Design review of a minibinder against the J domain of yeast JJJ2

The target was the J domain of JJJ2, a J protein from Saccharomyces cerevisiae. The site was a helical face and its adjoining loops, where basic side chains surround several leucines. An 81-residue minibinder met it with two helices.

Target sequence: TYYSILGLTSNATSSEVHKSYLKLARLLHPDKTKSDKSEELFKAVVHAHSILTDEDQKLRYDRDL

Starting binder: SDALDAWEDGVDDYFDGKDDPLTDEMNAIAASDKYASKEDKDAAIFEVFLQAQAVVREYIKPANYYDEKKAEEERLANGEN

A model of the two together, with the target as the first chain:
């Protein structure tokens, strides 16, 4: 799941998602890493963060309509 | 200062900002020609990534506790009890 990519459970809050993303992104940053796999993991971390925040955003948007 | 700032300072101290040992280990695996296949190399790099997740998870616990406490205070402010 996207939560497991960030090392979290499905109960994780948006704050936890953001904090995990920031720390994992520092470790995997393309300026520091030298492999296709680590770059792939960085993209997965970024993507998981983007999806989880978009899902929250969509839910809030639909509620306001 | 709040608990989020203290949590980030602790994670930065652990990683020793100049030498990220987990990042260095992934790079060393990537540079190695000792692996029989790309799948073996990728699996070894992924194992280091799993170590990184475990470290981050340990430092997130204090922040999660603080966020749950803040949510409880908001329920009380709504006058439910």
């Amino acid at each position: 799941t996207y939560y497991s990519i960030l090392g979290l459970t499905s109960n994780a809050t948006s704050s936890e998602v953001h904090k995990s993303y920031l720390k994992l992104a520092r470790l995997l940053h393309p300026d520091k890493t030298k492999s296709d796999k680590s770059e792939e993991l960085f993209k997965a971390v970024v993507h998981a963060h983007s999806i989880l925040t978009d899902e929250d955003q969509k839910l809030r948007y639909d509620r306001d309509l | 200062s709040d608990a989020l700032d203290a949590w980030e300072d602790g994670v930065d101290d652990y990683f020793d900002g100049k030498d990220d040992p987990l990042t260095d280990e992934m790079n060393a695996i990537a540079a190695s020609d000792k692996y029989a296949s790309k799948e073996d190399k990728d699996a070894a790099i992924f194992e280091v990534f799993l170590q990184a997740q475990a470290v981050v998870r340990e430092y997130i616990k204090p922040a999660n506790y603080y966020d749950e406490k803040k949510a409880e205070e908001e329920r009380l402010a709504n006058g439910e009890n």

At the outset, the binder's first helix ran past target Lys19, Lys23, Arg26 and Leu27 to the loop from Lys32 to Lys34. Its second helix stretched from target Lys37 and Leu41 across Leu24 to Glu16. Every structure here was computed, and every verdict on binding came from a prediction for that interface, with nothing measured. Each round applied one or more swaps to the current lead, meaning the best design up to that point.

Round 1. P62L outperformed the starting design in silico. Neither residue at this second-helix position kept in contact with the target, so any benefit was probably indirect: proline lacks the amide hydrogen a helix needs, whereas leucine forms helices readily. Binder Asp16 took over from Asp12 in salt bridges with target Lys23 and Arg26, and binder Trp7 left target Lys19. This design became the current lead.

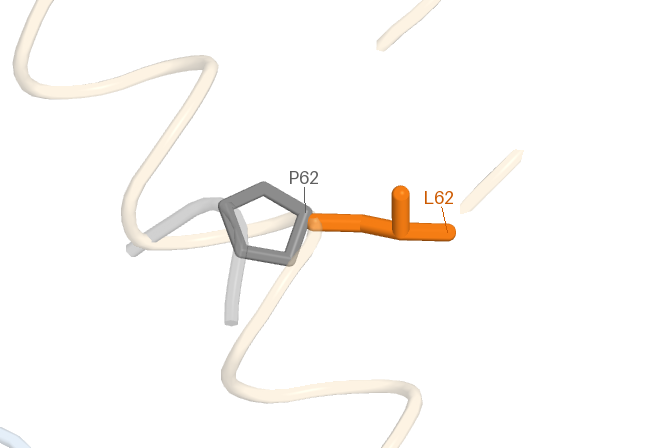
The P62L swap, with the old side chain gray and the new one orange; target residues are blue in the close-ups, but none is near enough to appear here. In every panel, a dashed line is a polar contact in that particular model; some don't hold up in repeat predictions, and the text doesn't count them.

Round 2. T23R left predicted binding about where it was. In the first helix, threonine had hydrogen-bonded to the backbone of target Leu27 and rested against Lys32. Arginine did both, also touching Leu27 and bonding to the backbone of target Arg26. Losses elsewhere, including binder Asp19's salt bridge to that arginine, may have offset the extra reach. The swap was not kept.

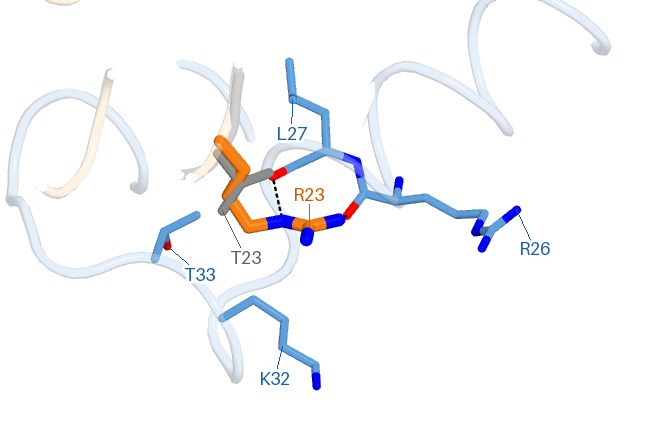
T23R beside target Arg26, Leu27, Lys32 and Thr33.

Round 3. F49L + A52V was a poorer predicted binder than the current lead. Binder Phe49, in the second helix, had covered a hydrophobic patch of target Leu24, Leu28, Leu41 and Val45. Leucine kept only Leu41 of these and turned toward Lys37 and Ser38. Binder Ala52 had sat against target Leu27, while the bulkier valine merely grazed Leu24 and Leu27. The pair may have fitted this patch less well, but neither swap could be blamed alone, and both were dropped.

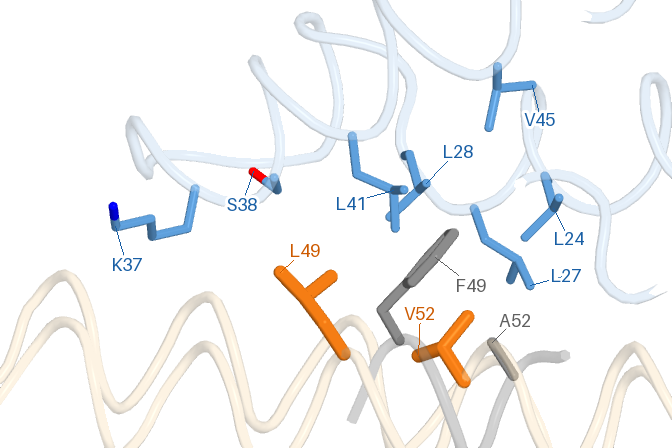
F49L + A52V with target Leu24, Leu27, Leu28, Lys37, Ser38, Leu41 and Val45.

Round 4. R57Y made no appreciable difference in silico. The second-helix arginine had leaned on target Gly7, a loop residue that tyrosine only brushed, and binder Phe49 lost touch with target Leu24. The Gly7 contact apparently counted for little, and the current lead stood.

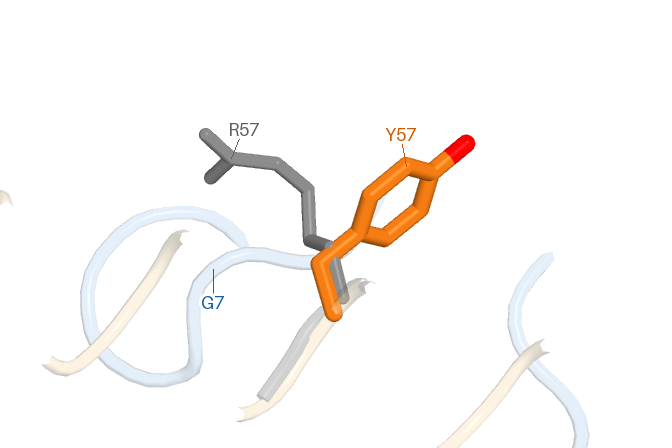
R57Y next to target Gly7.

Round 5. D42P was predicted to diminish binding. Aspartate and proline both lay against target Lys37, and binder Asp19 lost its salt bridge to target Arg26. The local contacts explained little, though proline removed a negative charge near a lysine and may have strained the second helix. It was rejected.

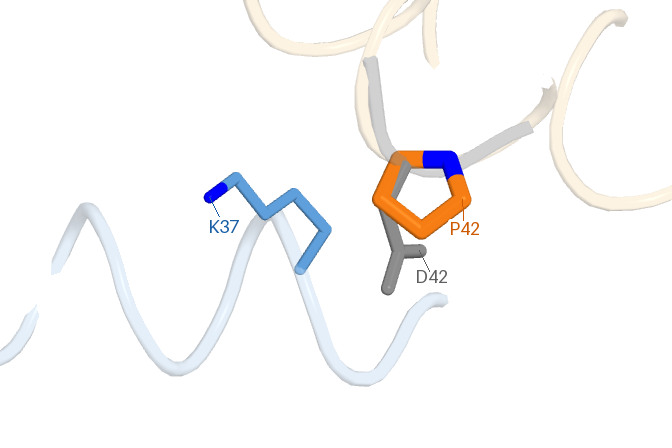
D42P against target Lys37.

Round 6. I60E + D67G underperformed in silico. Binder Ile60 had nestled against target Glu16 and Ser20, and glutamate instead brought a like charge close to Glu16. Farther along the second helix, glycine gave up Asp67's salt bridge to target Lys19. Binder Asp16 and Asp19 also lost bridges to target Lys23 and Arg26, respectively. Repulsion, lost charge pairing and glycine's flexibility were all plausible causes, and the pair was discarded.

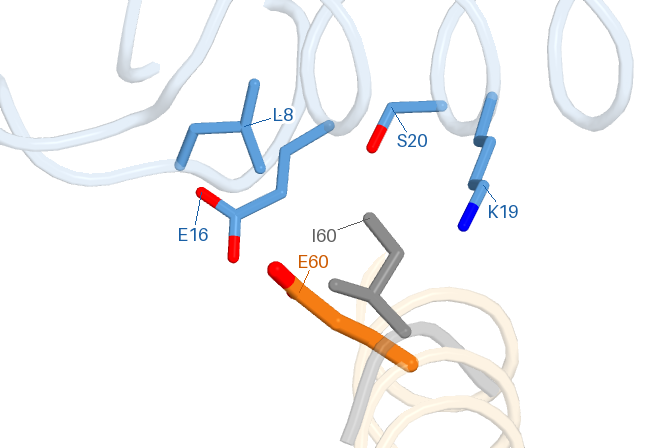
I60E near target Leu8, Glu16, Lys19 and Ser20.

Round 7. D19E + D20N + R57N was predicted to bind more weakly. Binder Asp19 had paired with target Arg26, but the longer glutamate found no lasting partner. Asn20 lay against target Leu27, where Asp20 had only skimmed Lys32, and Asn57 had less contact with target Gly7 than arginine had. Binder Phe15 gained contact with target Lys23 and Leu27, while binder Phe49 and Ala63 left target Leu24 and Lys19. With changes this widespread, no single cause emerged, and the current lead was retained.

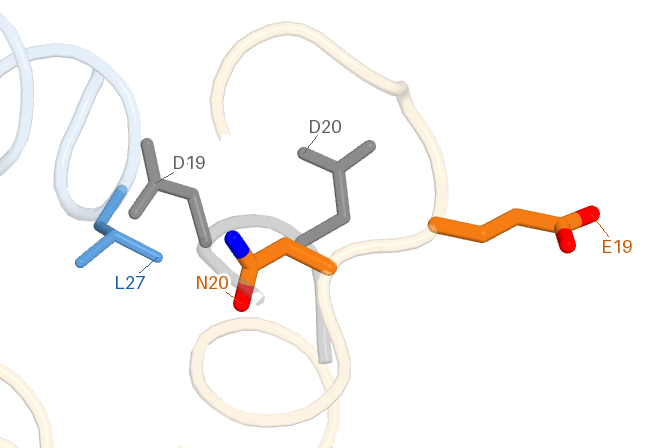
D19E + D20N near target Leu27, with the old binder laid onto the new pose.

Round 8. With D16R, predicted binding was essentially unchanged. The first-helix aspartate had formed salt bridges with target Lys23 and Arg26, and arginine engaged neither. Tolerance of a full charge reversal suggested that these bridges added little, perhaps because water competes well for exposed charges. Asp16 stayed.

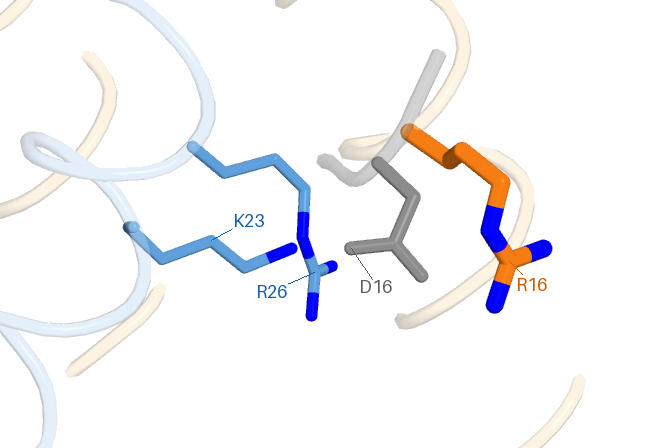
D16R with target Lys23 and Arg26.

Round 9. Y59L gave a poorer predicted binder. The tyrosine, in the second helix, had lain against target Lys23, whereas leucine made no lasting contact. Binder Asp16 and Asp67 also lost their bridges to target Lys23 and Lys19, despite new first-helix contacts elsewhere. A broad ring can cover the hydrocarbon stem of a lysine and attract its charge, which leucine was probably too small and too aliphatic to match. Tyr59 was kept.

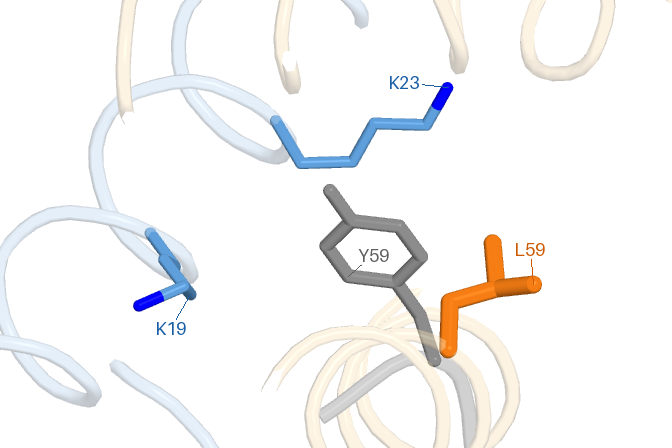
Y59L near target Lys19 and Lys23.

Round 10. D19L was predicted to boost binding. The binder's first helix traded a salt bridge to target Arg26 for leucine packing against target Lys23 and Leu27. Neighboring acids picked up the charge pairing, binder Asp20 with target Arg26 and Lys32, and binder Asp12 with target Lys23. The likely gain was burial of nonpolar surface at little electrostatic cost. This became the current lead.

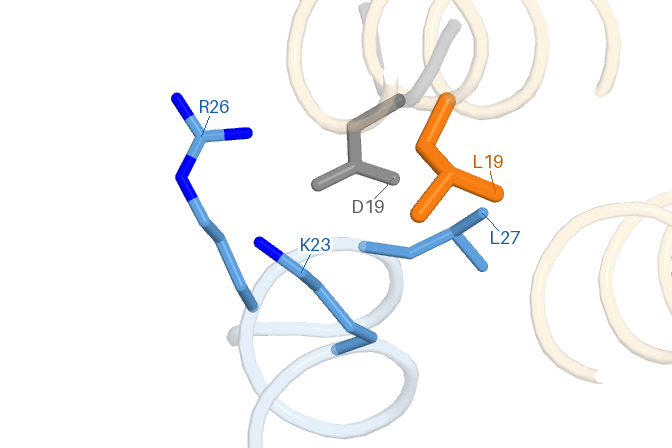
D19L among target Lys23, Arg26 and Leu27.

Round 11. K38A neither helped nor hurt in silico. Neither lysine nor alanine at this second-helix position held a contact with the target, consistent with a place outside the working interface. The swap was not carried forward.

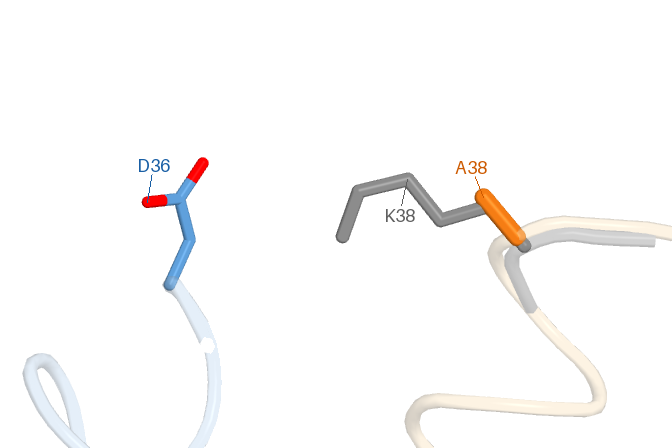
K38A near target Asp36.

Round 12. A30E performed much like the current lead in silico. In the first helix, alanine had just reached target Lys34 and Ser35. Glutamate settled against Ser35 but formed no salt bridge with the lysine, which may be why its charge brought nothing. Ala30 remained.

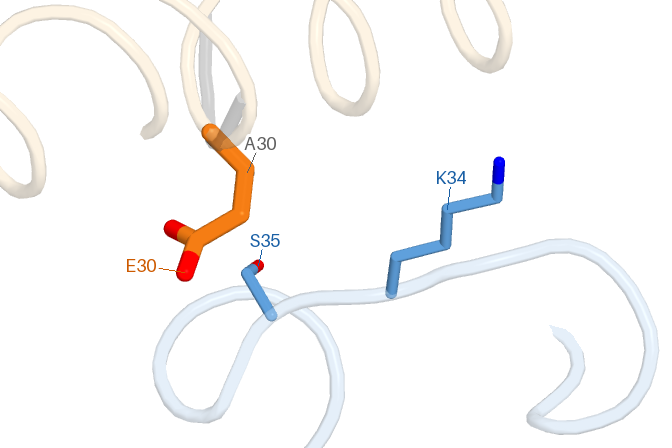
A30E beside target Lys34 and Ser35.

Round 13. F46Y + Y59W was a better predicted binder. Binder Tyr46 kept phenylalanine's contacts with target Lys37 and Leu41, while Trp59 spanned both target Lys19 and Lys23, where tyrosine had reached only Lys23. Binder Gln53 gained contact with target Leu24, and binder Asp20 lost its bridge to target Lys32. The wider ring at position 59 was an appealing explanation, in keeping with round 9, but neither swap was tested alone. Both entered the current lead.

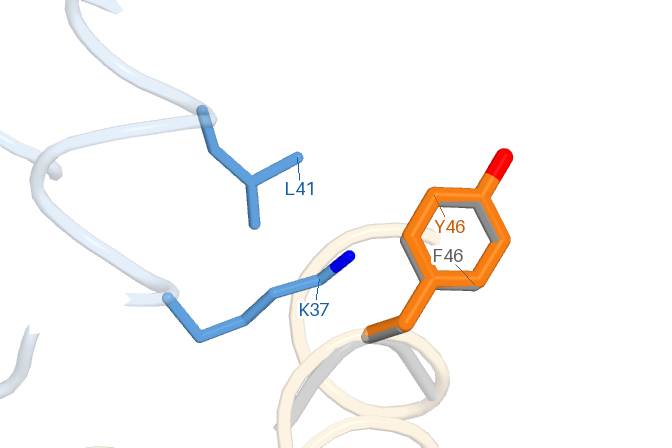
F46Y against target Lys37 and Leu41.

Round 14. V56W + I60H + D67Q was predicted to bind far more weakly. Binder Val56 had fitted against target Ser20, Lys23 and Leu24. Tryptophan lost Leu24, reached Lys19 and hydrogen-bonded to Ser20. His60 abandoned isoleucine's place by target Glu16, Lys19 and Ser20 for Leu8, Ala12 and hydrogen bonds to Thr9, and Gln67 lost the salt bridge to target Lys19. First-helix contacts shifted too, suggesting that the larger side chains had displaced the binder, though the three effects could not be separated. None was kept.

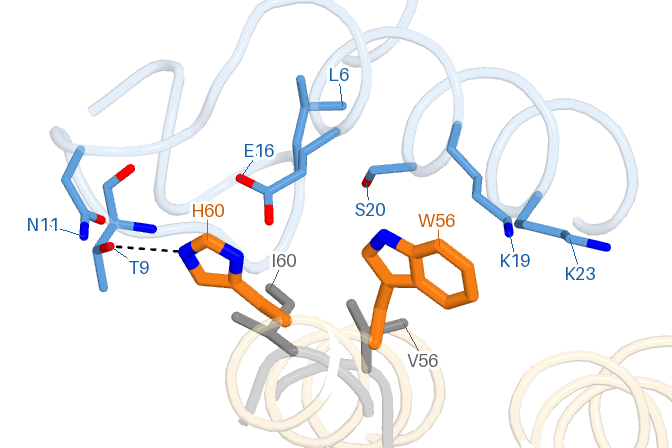
V56W + I60H near target Thr9, Glu16, Lys19, Ser20 and Lys23, with the old binder laid onto the new pose.

Round 15. A63S had no clear effect on predicted binding. Serine preserved alanine's contact with target Lys19 from the second helix and added hydrogen bonding to it. Such bonds may only have replaced those the lysine could make with water. The current lead was unchanged.

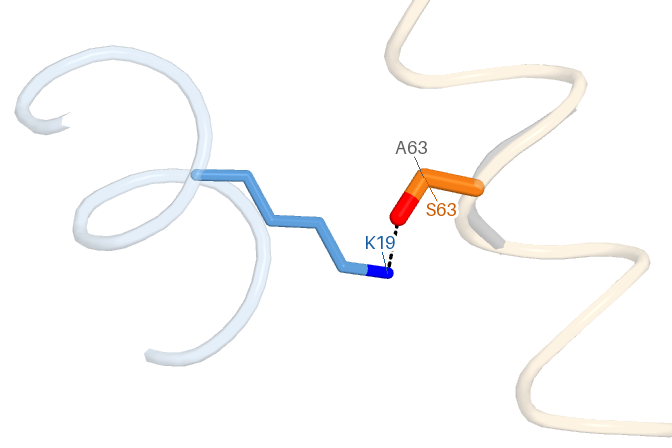
A63S beside target Lys19.

Round 16. T23R + F49V + A63S outperformed the current lead in silico. Binder Arg23 hydrogen-bonded to the backbone of target Arg26 and Leu27 and lay along Leu27, Lys32 and Thr33, despite the nearby like charge of Arg26. Ser63 again bonded to target Lys19. Val49 kept only target Leu41 from phenylalanine's patch, and binder Leu19 and Ala52 left target Leu27 while binder Tyr46 left target Lys37. The contacts did not readily explain the gain. T23R and A63S had each been neutral alone, the former on an earlier lead, but F49V was never isolated, so the credit belonged to the combination. All three were carried forward.

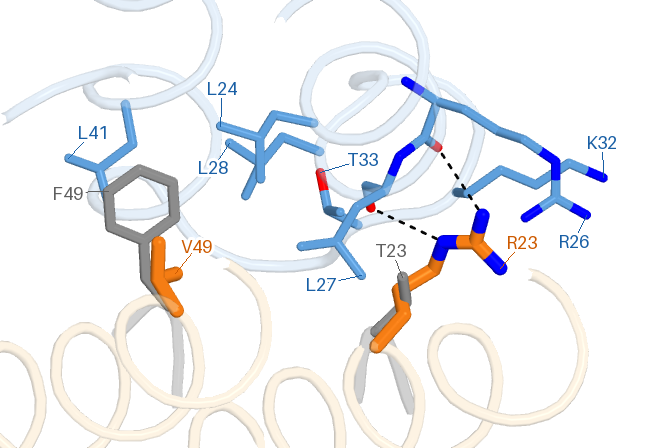
T23R + F49V with target Leu24, Arg26, Leu27, Leu28, Lys32, Thr33 and Leu41.

Round 17. L19I + I45V + D67A underperformed in silico. Binder Ile19 touched target Arg26 and Leu27 as well as leucine's partner Lys23, and Val45 kept isoleucine's contact with target Lys37. Ala67, however, lost the salt bridge to target Lys19, and binder Arg23 lost its bond to the backbone of target Leu27. The missing bridge was a plausible cause, though the β-branched replacements also have less helix propensity than the residues they displaced. The set was dropped.

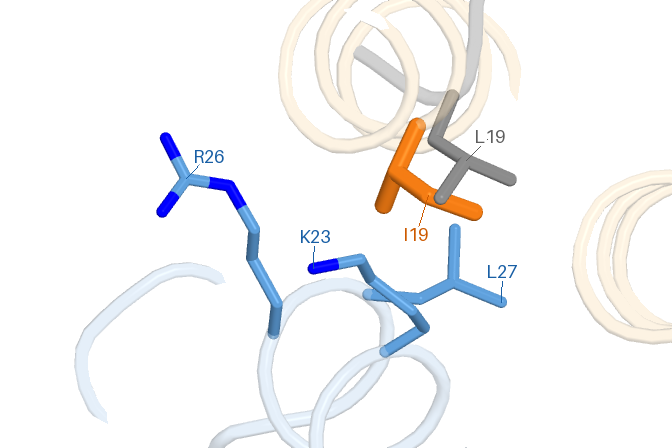
L19I among target Lys23, Arg26 and Leu27.

Round 18. Q53H was predicted to bind about as tightly as the current lead. In the second helix, glutamine had hydrogen-bonded to the backbone of target Ser4 and Ile5 and touched Gly7 and Leu24. Histidine kept all but the Ser4 bond and added contact with Leu6, while binder Val49 slipped off target Leu41. It appeared to be an even trade, and Gln53 stayed.

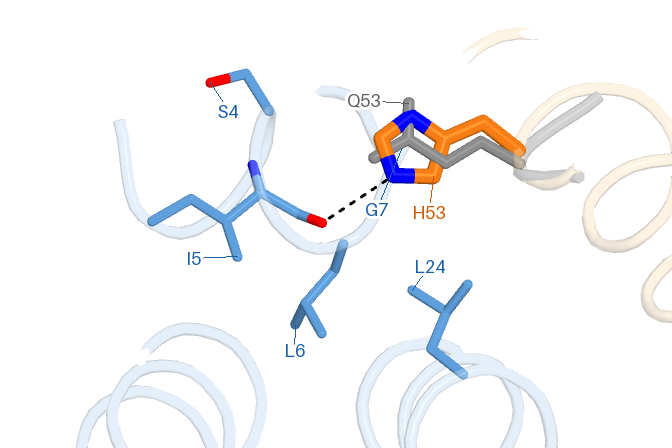
Q53H beside target Ser4, Ile5, Leu6, Gly7 and Leu24.

The best design overall came from round 16 and carried D19L + T23R + F46Y + F49V + Y59W + P62L + A63S. It was a far better predicted binder than the start, and its interface was modelled with confidence.

Final binder: SDALDAWEDGVDDYFDGKLDPLRDEMNAIAASDKYASKEDKDAAIYEVVLQAQAVVREWIKLSNYYDEKKAEEERLANGEN

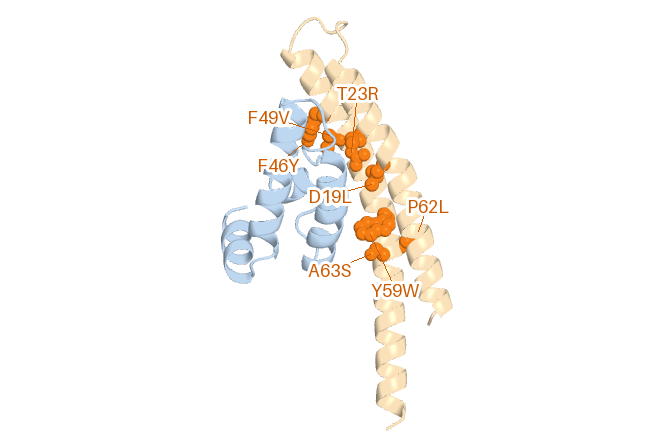
The final complex, with the target pale blue, the binder pale orange and side chains that differ from the start as orange spheres.

The predictions favored a binder that covered the stems of target Lys19 and Lys23 with nonpolar side chains while keeping acids nearby. That meant leucine at binder position 19, a large aromatic at 59, and the compact Val56 and Ile60 over target Ser20. Binder Asp67 paired with target Lys19, and every design that lost this aspartate was a poorer predicted binder, although it was never changed alone. By contrast, the salt bridges of binder Asp16 appeared dispensable.

Around that center, the favored design bonded to the target backbone through binder Arg23, Asn27 and Gln53, with histidine tolerated at 53, and covered target Leu41 with Tyr46 and Val49. Position 49 did not need a ring in that combination, and the swaps tried singly at binder positions 30, 38, 57 and 63 mattered little. The predictions argued against proline at 42 or 62 in the second helix and against leucine at 59. From combined swaps only, they also cautioned against an acid facing target Glu16 and against rings at 56 and 60.